# Designing a minibinder for a halobacterial universal stress protein

The target is a nucleotide-binding universal stress protein of the UspA family, from Halobacteria.

Target sequence: MAIVAAIDDSDRAATVLAEAQTLAADLDEELHAIHVLERSELVEVLEKDVEGQDLTDNYEVQQVGENLVDRALDNSDPEPNISVRVGDPGTEIAAYADDEEARYVVIGGRQRSPTGKALFGSVTQDVIFDSPAPVINVAIE

Starting binder sequence: SLEAISFDELAALVRANPRRVVIFVEIGGRRLSVARRFREPDDGVQEVYDAYQELREALLRRAARRAQ

The predicted pose of the binder on its target:
Amino acid sequence: MAIVAAIDDSDRAATVLAEAQTLAADLDEELHAIHVLERSELVEVLEKDVEGQDLTDNYEVQQVGENLVDRALDNSDPEPNISVRVGDPGTEIAAYADDEEARYVVIGGRQRSPTGKALFGSVTQDVIFDSPAPVINVAIE
Amino acid sequence: SLEAISFDELAALVRANPRRVVIFVEIGGRRLSVARRFREPDDGVQEVYDAYQELREALLRRAARRAQ
Repeated sequence: MAIVAAIDDSDRAATVLAEAQTLAADLDEELHAIHVLERSELVEVLEKDVEGQDLTDNYEVQQVGENLVDRALDNSDPEPNISVRVGDPGTEIAAYADDEEARYVVIGGRQRSPTGKALFGSVTQDVIFDSPAPVINVAIE
Repeated sequence: SLEAISFDELAALVRANPRRVVIFVEIGGRRLSVARRFREPDDGVQEVYDAYQELREALLRRAARRAQ
């Protein structure tokens, strides 16, 4: 089974990956890191329009994920299996968790309390809604 | 979080609010939460409870190691 960390290009990625890395080690599970690119972001990555193409194994797309993880992790033990998916983050994270038979999905997000209740961000809410596995949210600030 | 939630308490919460249940765990300054959507009251309650217990125990072990 796997610990699946969902990370984005933000300063929160390090906290999420560190927590997921520790959990994977504690539970003796493989660590997976997934990053989801929206198709609008692909133009910047590929410097061209690639509408309709399957880019799961594209080298430039994969490098986005590897660079993100490299910037976020100080320690490579355990080193994550890195995957980049293209599409809607909530949908793609849930699908990846199903494909890899995730034990947990680890995601980071601000917990807001506009009325005294904690609220998750929209991607976290979407993942909780769709995920086949329990979702562990790492509270940020 | 001063007290651990019991299985019966979690099951009751799921029956009352089955769409989304969130369990918060805060130990040694680390704050995590476990969440799952339920379609039916007893669907996956044990899985979430086990996840919560594993997470709580892992955080307790980390806190104990840092205190040494």

Every structure and outcome described here is a computed prediction, and none has been checked by experiment.

## The binder's second helix and its strands

What does Glu47→Asn do in the binder's second helix? The starting design has no reliable placement on the target, so Glu47 has no known partners. The variant ranks lower, and the start remains the working design. The variant cannot be placed reliably either, leaving no contacts to explain the difference.

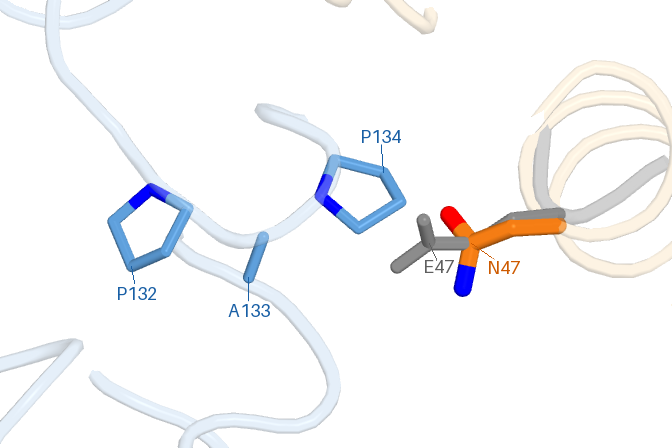
Binder change Glu47→Asn, with the old side chain in gray, the new one in orange, and target Pro132, Ala133 and Pro134 in blue. Each close-up shows one of several predicted models, with close polar atoms joined by dashes; only those that persist from model to model count as bonds in the text.

How does Ser33→Ala, in the binder's second strand, compare with the start? The serine's partners are likewise unknown. The calculation disfavors the change, and the binding mode stays uncertain. Alanine is a relatively poor strand former, which may contribute.

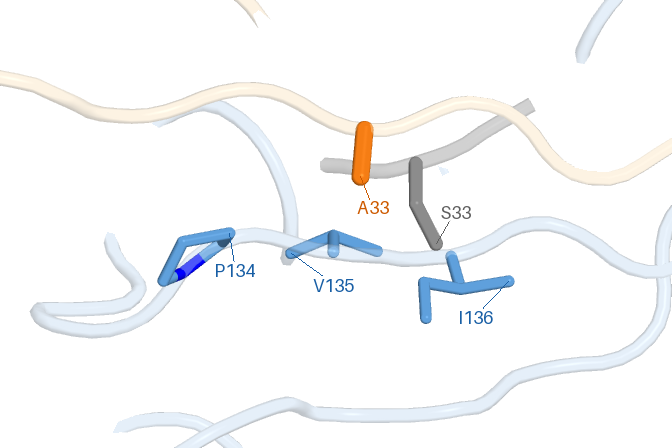
Ser33→Ala near target Pro134, Val135 and Ile136, with the earlier binder superimposed on the variant's pose.

What follows from Phe24→Ile in the binder's first strand? An aromatic ring with no assignable contacts gives way to a smaller, branched side chain. Predicted affinity falls, so Phe24 stays. Without a dependable complex for either design, the cause is unclear.

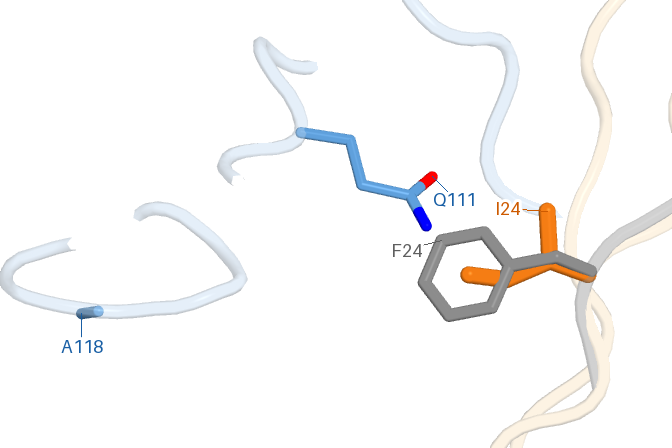
Phe24→Ile beside target Gln111 and Ala118.

Where does Arg30→Thr, early in the binder's second strand, rank? Arg30 has no established contacts. The variant ranks higher and becomes the working design. It has a well-defined pose, in which Thr30 only grazes target Glu19. So light a touch explains little, and threonine's preference for strands may matter more.

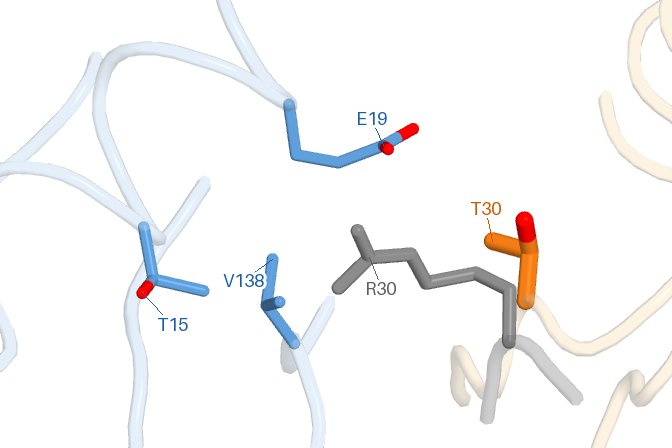
Arg30→Thr with target Thr15, Glu19 and Val138.

## The helix face toward the target

What happens with Ala51→Ser in the binder's second helix? In the working design, Ala51 rests against target Tyr104 and Pro134. The result is a large predicted loss, and the binder can no longer be placed with confidence. A hydroxyl probably fits poorly against these rings, where it could lose contact with water without finding a hydrogen-bond partner.

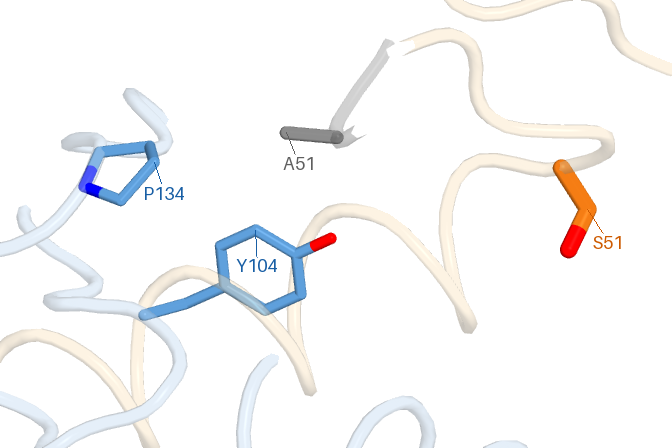
Ala51→Ser near target Tyr104 and Pro134, with the variant superimposed on the earlier pose.

How does Ala51→Leu fare at the same position? The methyl group against target Tyr104 and Pro134 becomes a larger nonpolar group. This variant ranks far lower and has no dependable pose. Leucine is probably too bulky, and the two substitutions together suggest a space suited to something both small and nonpolar. Ala51 is kept.

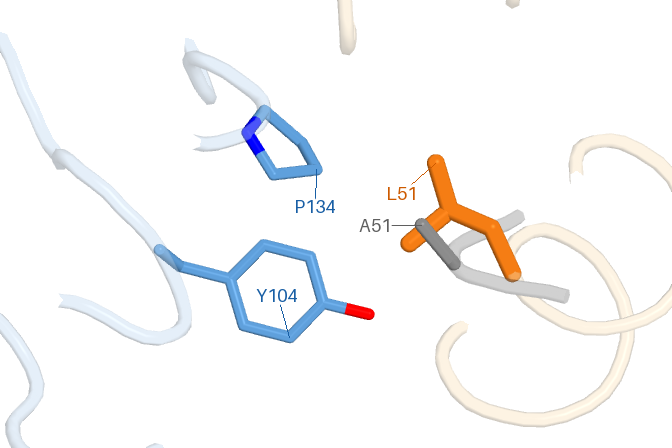
Ala51→Leu beside target Tyr104 and Pro134.

What is the effect of Arg62→Gln, farther along this helix? Binder Arg62 forms salt bridges with target Glu19 and Asp26 and lies against target Thr22. Predicted affinity falls sharply, and the placement becomes uncertain. Glutamine is shorter and neutral, so the likely cost is the loss of charge pairing with this acidic target helix. Arg62 stays.

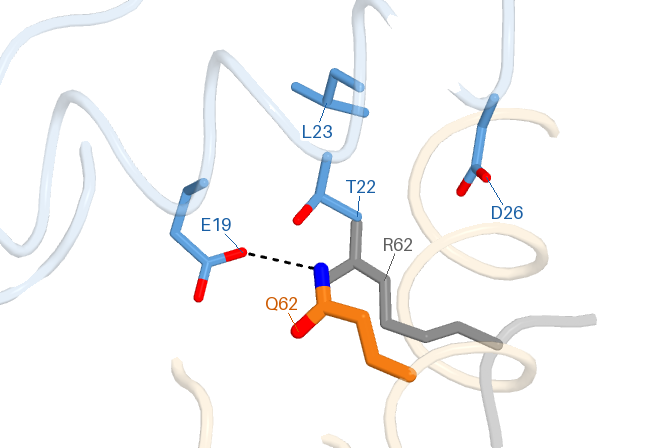
Arg62→Gln with target Glu19, Thr22, Leu23 and Asp26.

## The paired strands and the neighboring helix

How do Arg31→Asn and Val34→Ile perform together in the binder's second strand? Arg31 lies against target Ala139, shares a backbone hydrogen bond with it, and forms a salt bridge with target Glu141. Val34 just brushes target Pro134 and Val135.

The pair is favored by the calculation, and both changes join Thr30 in the working design. Asn31 gives up the salt bridge but keeps the backbone bond and adds a side-chain hydrogen bond to the backbone of target Ala139. Ile34 extends the light contacts to target Ile136. Either the added bond or the fuller nonpolar side chain could help, and this variant cannot separate them.

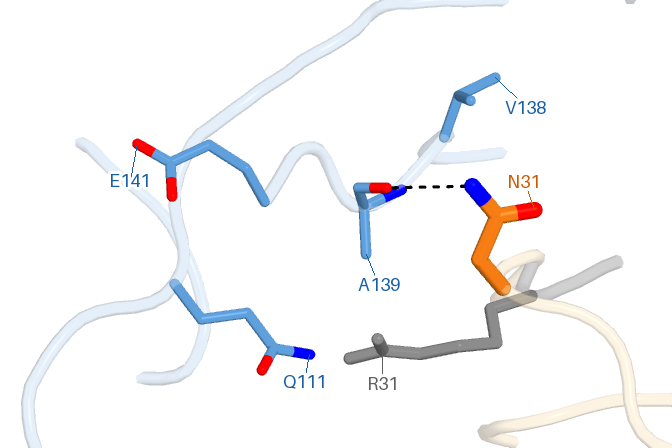
Arg31→Asn with target Gln111, Val138, Ala139 and Glu141.

What comes of combining Asn31→Phe with Glu54→Phe? Binder Asn31 hydrogen-bonds to target Ala139. Glu54, on the binder's second helix, sits against target Leu27 and Tyr104, hydrogen-bonds to that tyrosine, and forms a salt bridge with target Arg103. The calculation strongly disfavors the pair and finds no reliable pose. Phenylalanine can replace none of these polar side-chain interactions, and its bulk may add strain, though either change could dominate.

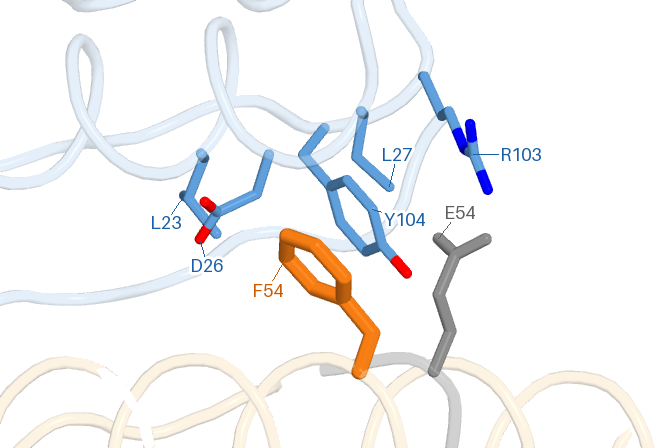
Glu54→Phe among target Leu23, Asp26, Leu27, Arg103 and Tyr104.

Where does a variant with Ser33→Ala and Ile34→Val stand? Binder Ser33 pairs backbone to backbone with target Asn137, while Ile34 lightly touches target Pro134, Val135 and Ile136. It ranks far lower than the working design, with its binding mode unresolved. Alanine could make the same backbone bond, so the contacts offer no direct explanation. The result agrees with the earlier loss for Ser33→Ala, but the valine may contribute too.

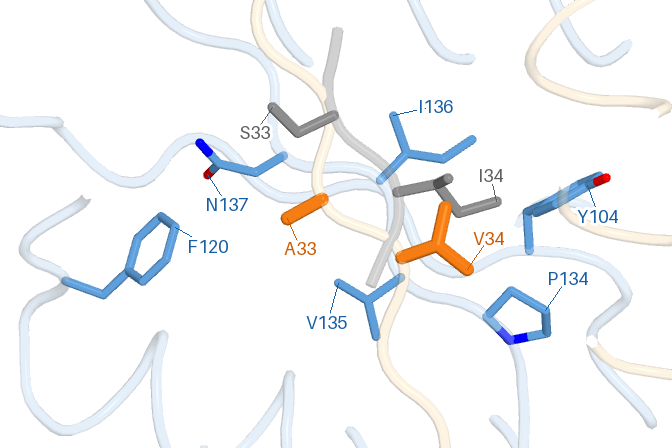
Ser33→Ala and Ile34→Val with target Tyr104, Phe120 and Pro134 through Asn137.

What does Leu60→Glu do in the binder's second helix? Leu60 makes no consistent contact with the target. A large predicted loss follows, with no trustworthy placement. Interface contacts do not account for it. The leucine may support the binder's own fold in a way that a charged side chain cannot.

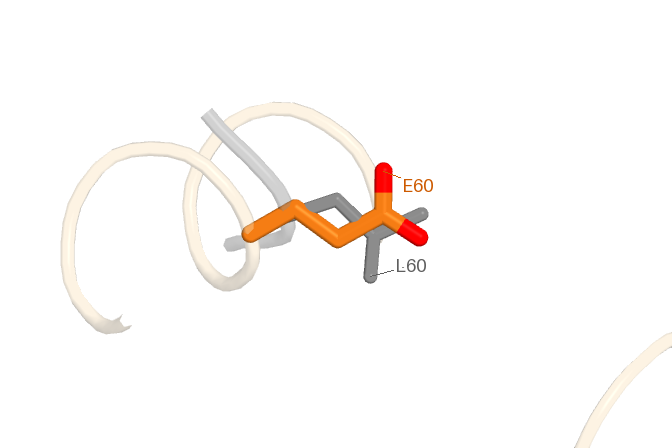
Leu60→Glu, with no target residue near enough to be drawn.

## Along the target's Ser131 to Ala139 segment

How does the binder respond to Arg36→Trp with Glu47→Trp? Arg36, in its second strand, hydrogen-bonds to the backbone of target Ser131 and Pro132 and rests on target Ala133 and Pro134. Binder Glu47 also meets that last proline. Predicted affinity drops steeply, and no clear pose emerges. Two large rings may crowd this target loop or disturb the binder itself, but their effects cannot be told apart.

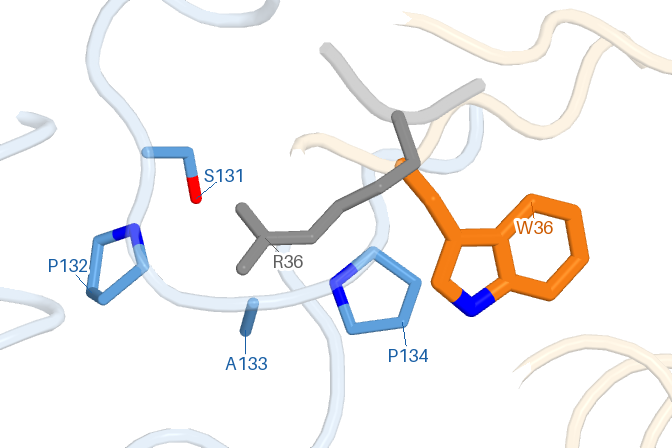
Arg36→Trp beside target Ser131, Pro132, Ala133 and Pro134.

What about Asn31→Leu alone? Binder Asn31 uses both its backbone and its side chain to hydrogen-bond to the backbone of target Ala139. The variant ranks lower, so Asn31 remains. Leu31 lies against the alanine, but both hydrogen bonds are gone. This suggests that nonpolar contact is a poor substitute for polar pairing at this end of the strand.

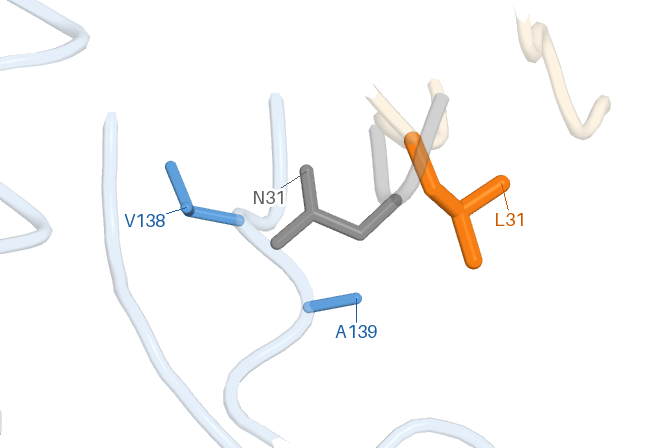
Asn31→Leu with target Val138 and Ala139.

What results from Ile23→Ser together with Arg36→Leu? Ile23, in the binder's first strand, has no persistent target contact, whereas Arg36 engages the target loop from Ser131 to Pro134. The pair is heavily disfavored, and the complex is left uncertain. Leucine cannot supply arginine's side-chain hydrogen bonds, and serine may weaken the binder's core. Neither change can be singled out.

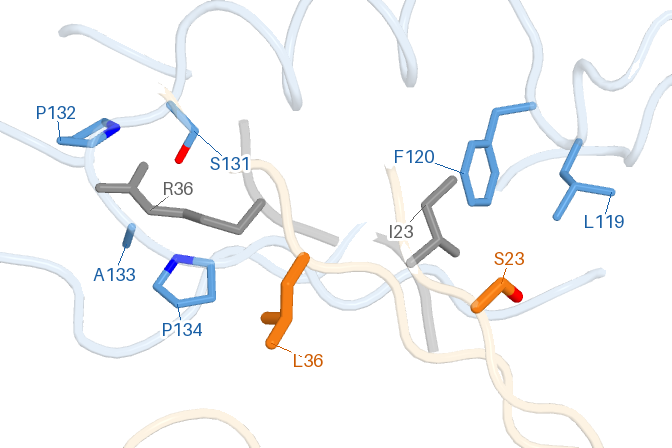
Arg36→Leu and Ile23→Ser near target Leu119, Phe120 and Ser131 through Pro134, with the variant superimposed on the earlier pose.

How does Ser33→Asp compare with the working design? Binder Ser33 shares a backbone hydrogen bond with target Asn137. The predicted loss is large, and the variant has no settled placement. Aspartate, like alanine, is less suited to a strand than serine, and it also brings a negative charge toward an acidic target. Both features could plausibly upset the pairing.

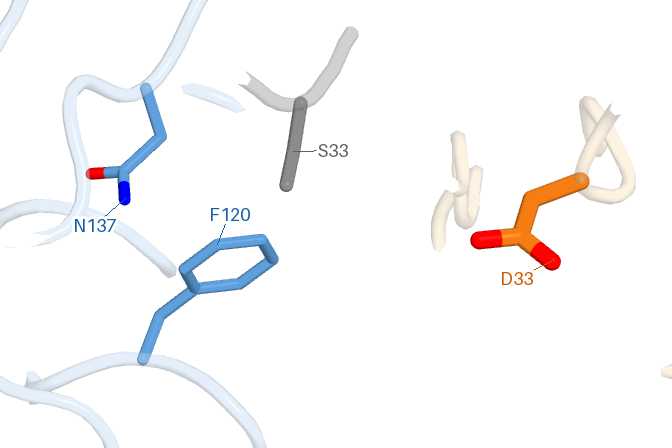
Ser33→Asp near target Phe120 and Asn137, with the variant superimposed on the earlier pose.

What does Glu47→Tyr do on its own? Binder Glu47 rests against target Pro134. The variant ranks far lower and cannot be positioned with confidence. Tyrosine often stacks well on proline, but the geometry here may not allow it. Since the smaller asparagine also ranks lower, size alone seems insufficient as a reason, and glutamate's charge or helix preference may serve the binder.

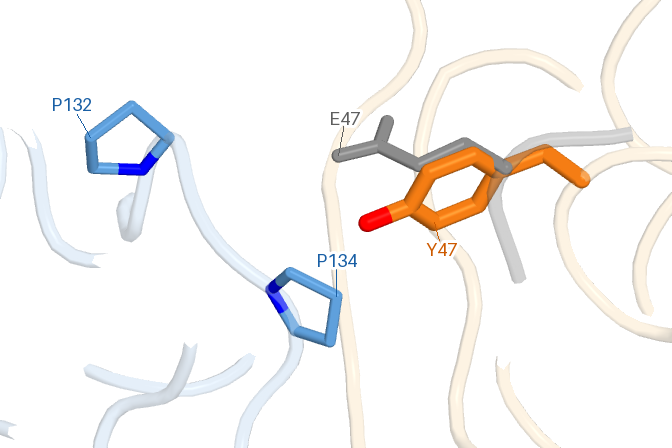
Glu47→Tyr beside target Pro132 and Pro134.

## Along the binder's second helix

How do Ile34→Val and Arg62→Val fare together? Binder Ile34 brushes target Pro134, Val135 and Ile136, while Arg62 pairs with target Glu19 and Asp26 and touches target Thr22. Predicted affinity falls, and neither change is kept.

The binder shifts, setting Val34 against target Ile136 and Val62 against target Leu23. Binder Leu55 gains contact with target Pro134, and binder Arg66 forms a salt bridge with target Glu19. Meanwhile, binder Arg36 loses its hydrogen bonds to the target loop, and binder Glu47 leaves target Pro134. Losing the Arg62 salt bridges is a likely cost. The new contacts may partly compensate, which could explain a milder loss than with Arg62→Gln.

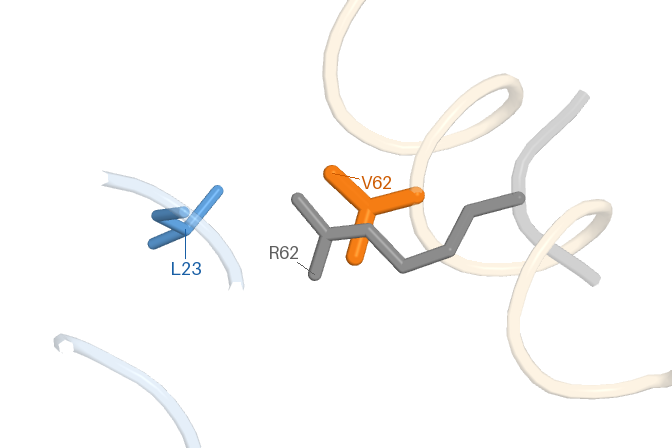
Arg62→Val near target Leu23, with the earlier binder superimposed on the variant's pose.

What is the effect of Val48→Phe in the same helix? Binder Val48 has no lasting contact with the target. The change brings a large predicted gain and enters the working design.

Phe48 lies against target Pro134. New hydrogen bonds link binder Arg20 to target Gln125, the backbone of binder Ser33 to target Gln111, and the backbone of binder Ala51 to target Tyr104. Binder Arg36 gives up its bonds to target Ser131 and Pro132, and binder Glu47 no longer meets target Pro134. The ring probably reaches a nonpolar surface that valine cannot, and the accompanying adjustments may add to the benefit.

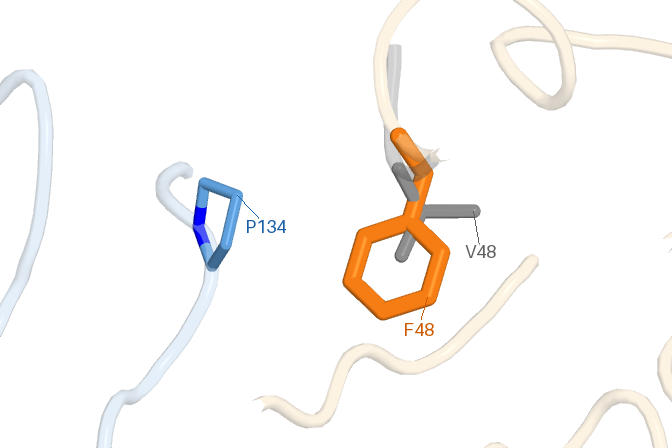
Val48→Phe beside target Pro134.

## The whole interface

The highest-ranked design carries Arg30→Thr, Arg31→Asn, Val34→Ile and Val48→Phe. It ranks far higher than the start, and its interface is predicted with confidence.

Final binder sequence: SLEAISFDELAALVRANPRRVVIFVEIGGTNLSIARRFREPDDGVQEFYDAYQELREALLRRAARRAQ

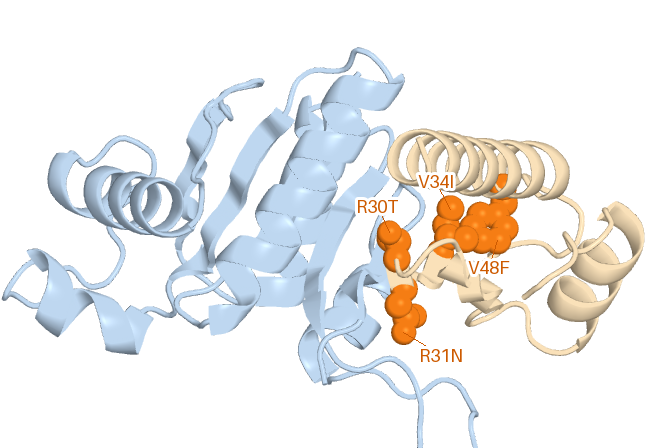
The final complex, with the target in pale blue, the binder in pale orange, and side chains that differ from the start as orange spheres.

The predictions favor a binder strand that pairs with the target's, joining the backbones of binder Asn31, Ser33 and Ala35 to target Ala139, Asn137 and Val135, respectively. Neutral polar side chains suit positions 31 and 33, and threonine is preferred to arginine at 30. Nonpolar binder Leu32 and Ile34 cover target Ile136 and its surroundings.

On the binder's helix, the calculation favors an aromatic ring at 48 against target Pro134 and a small alanine at 51 against target Tyr104, with binder Leu55 meeting target Leu23 and Ile136. Complementary charges border this patch: binder Glu54 pairs with target Arg103, binder Arg62 with target Glu19 and Asp26, and binder Arg65 with target Asp26.

Other modelled contacts are less explored. Binder Val22 and Phe24 lie against target Ala118, binder Glu26 pairs with target Arg112, and binder Arg20 and Arg37 reach target Gln125 and Phe129, respectively.

The predictions argue against added bulk or polarity at binder position 51, nonpolar replacements at 31, alanine or aspartate at 33, isoleucine at 24, and removal of the charge at 62. They also favor keeping Glu47 and Leu60, although neither is part of the final interface. Replacements at 23, 36 and 54 are disfavored too, but only as members of pairs, so their individual importance is less certain.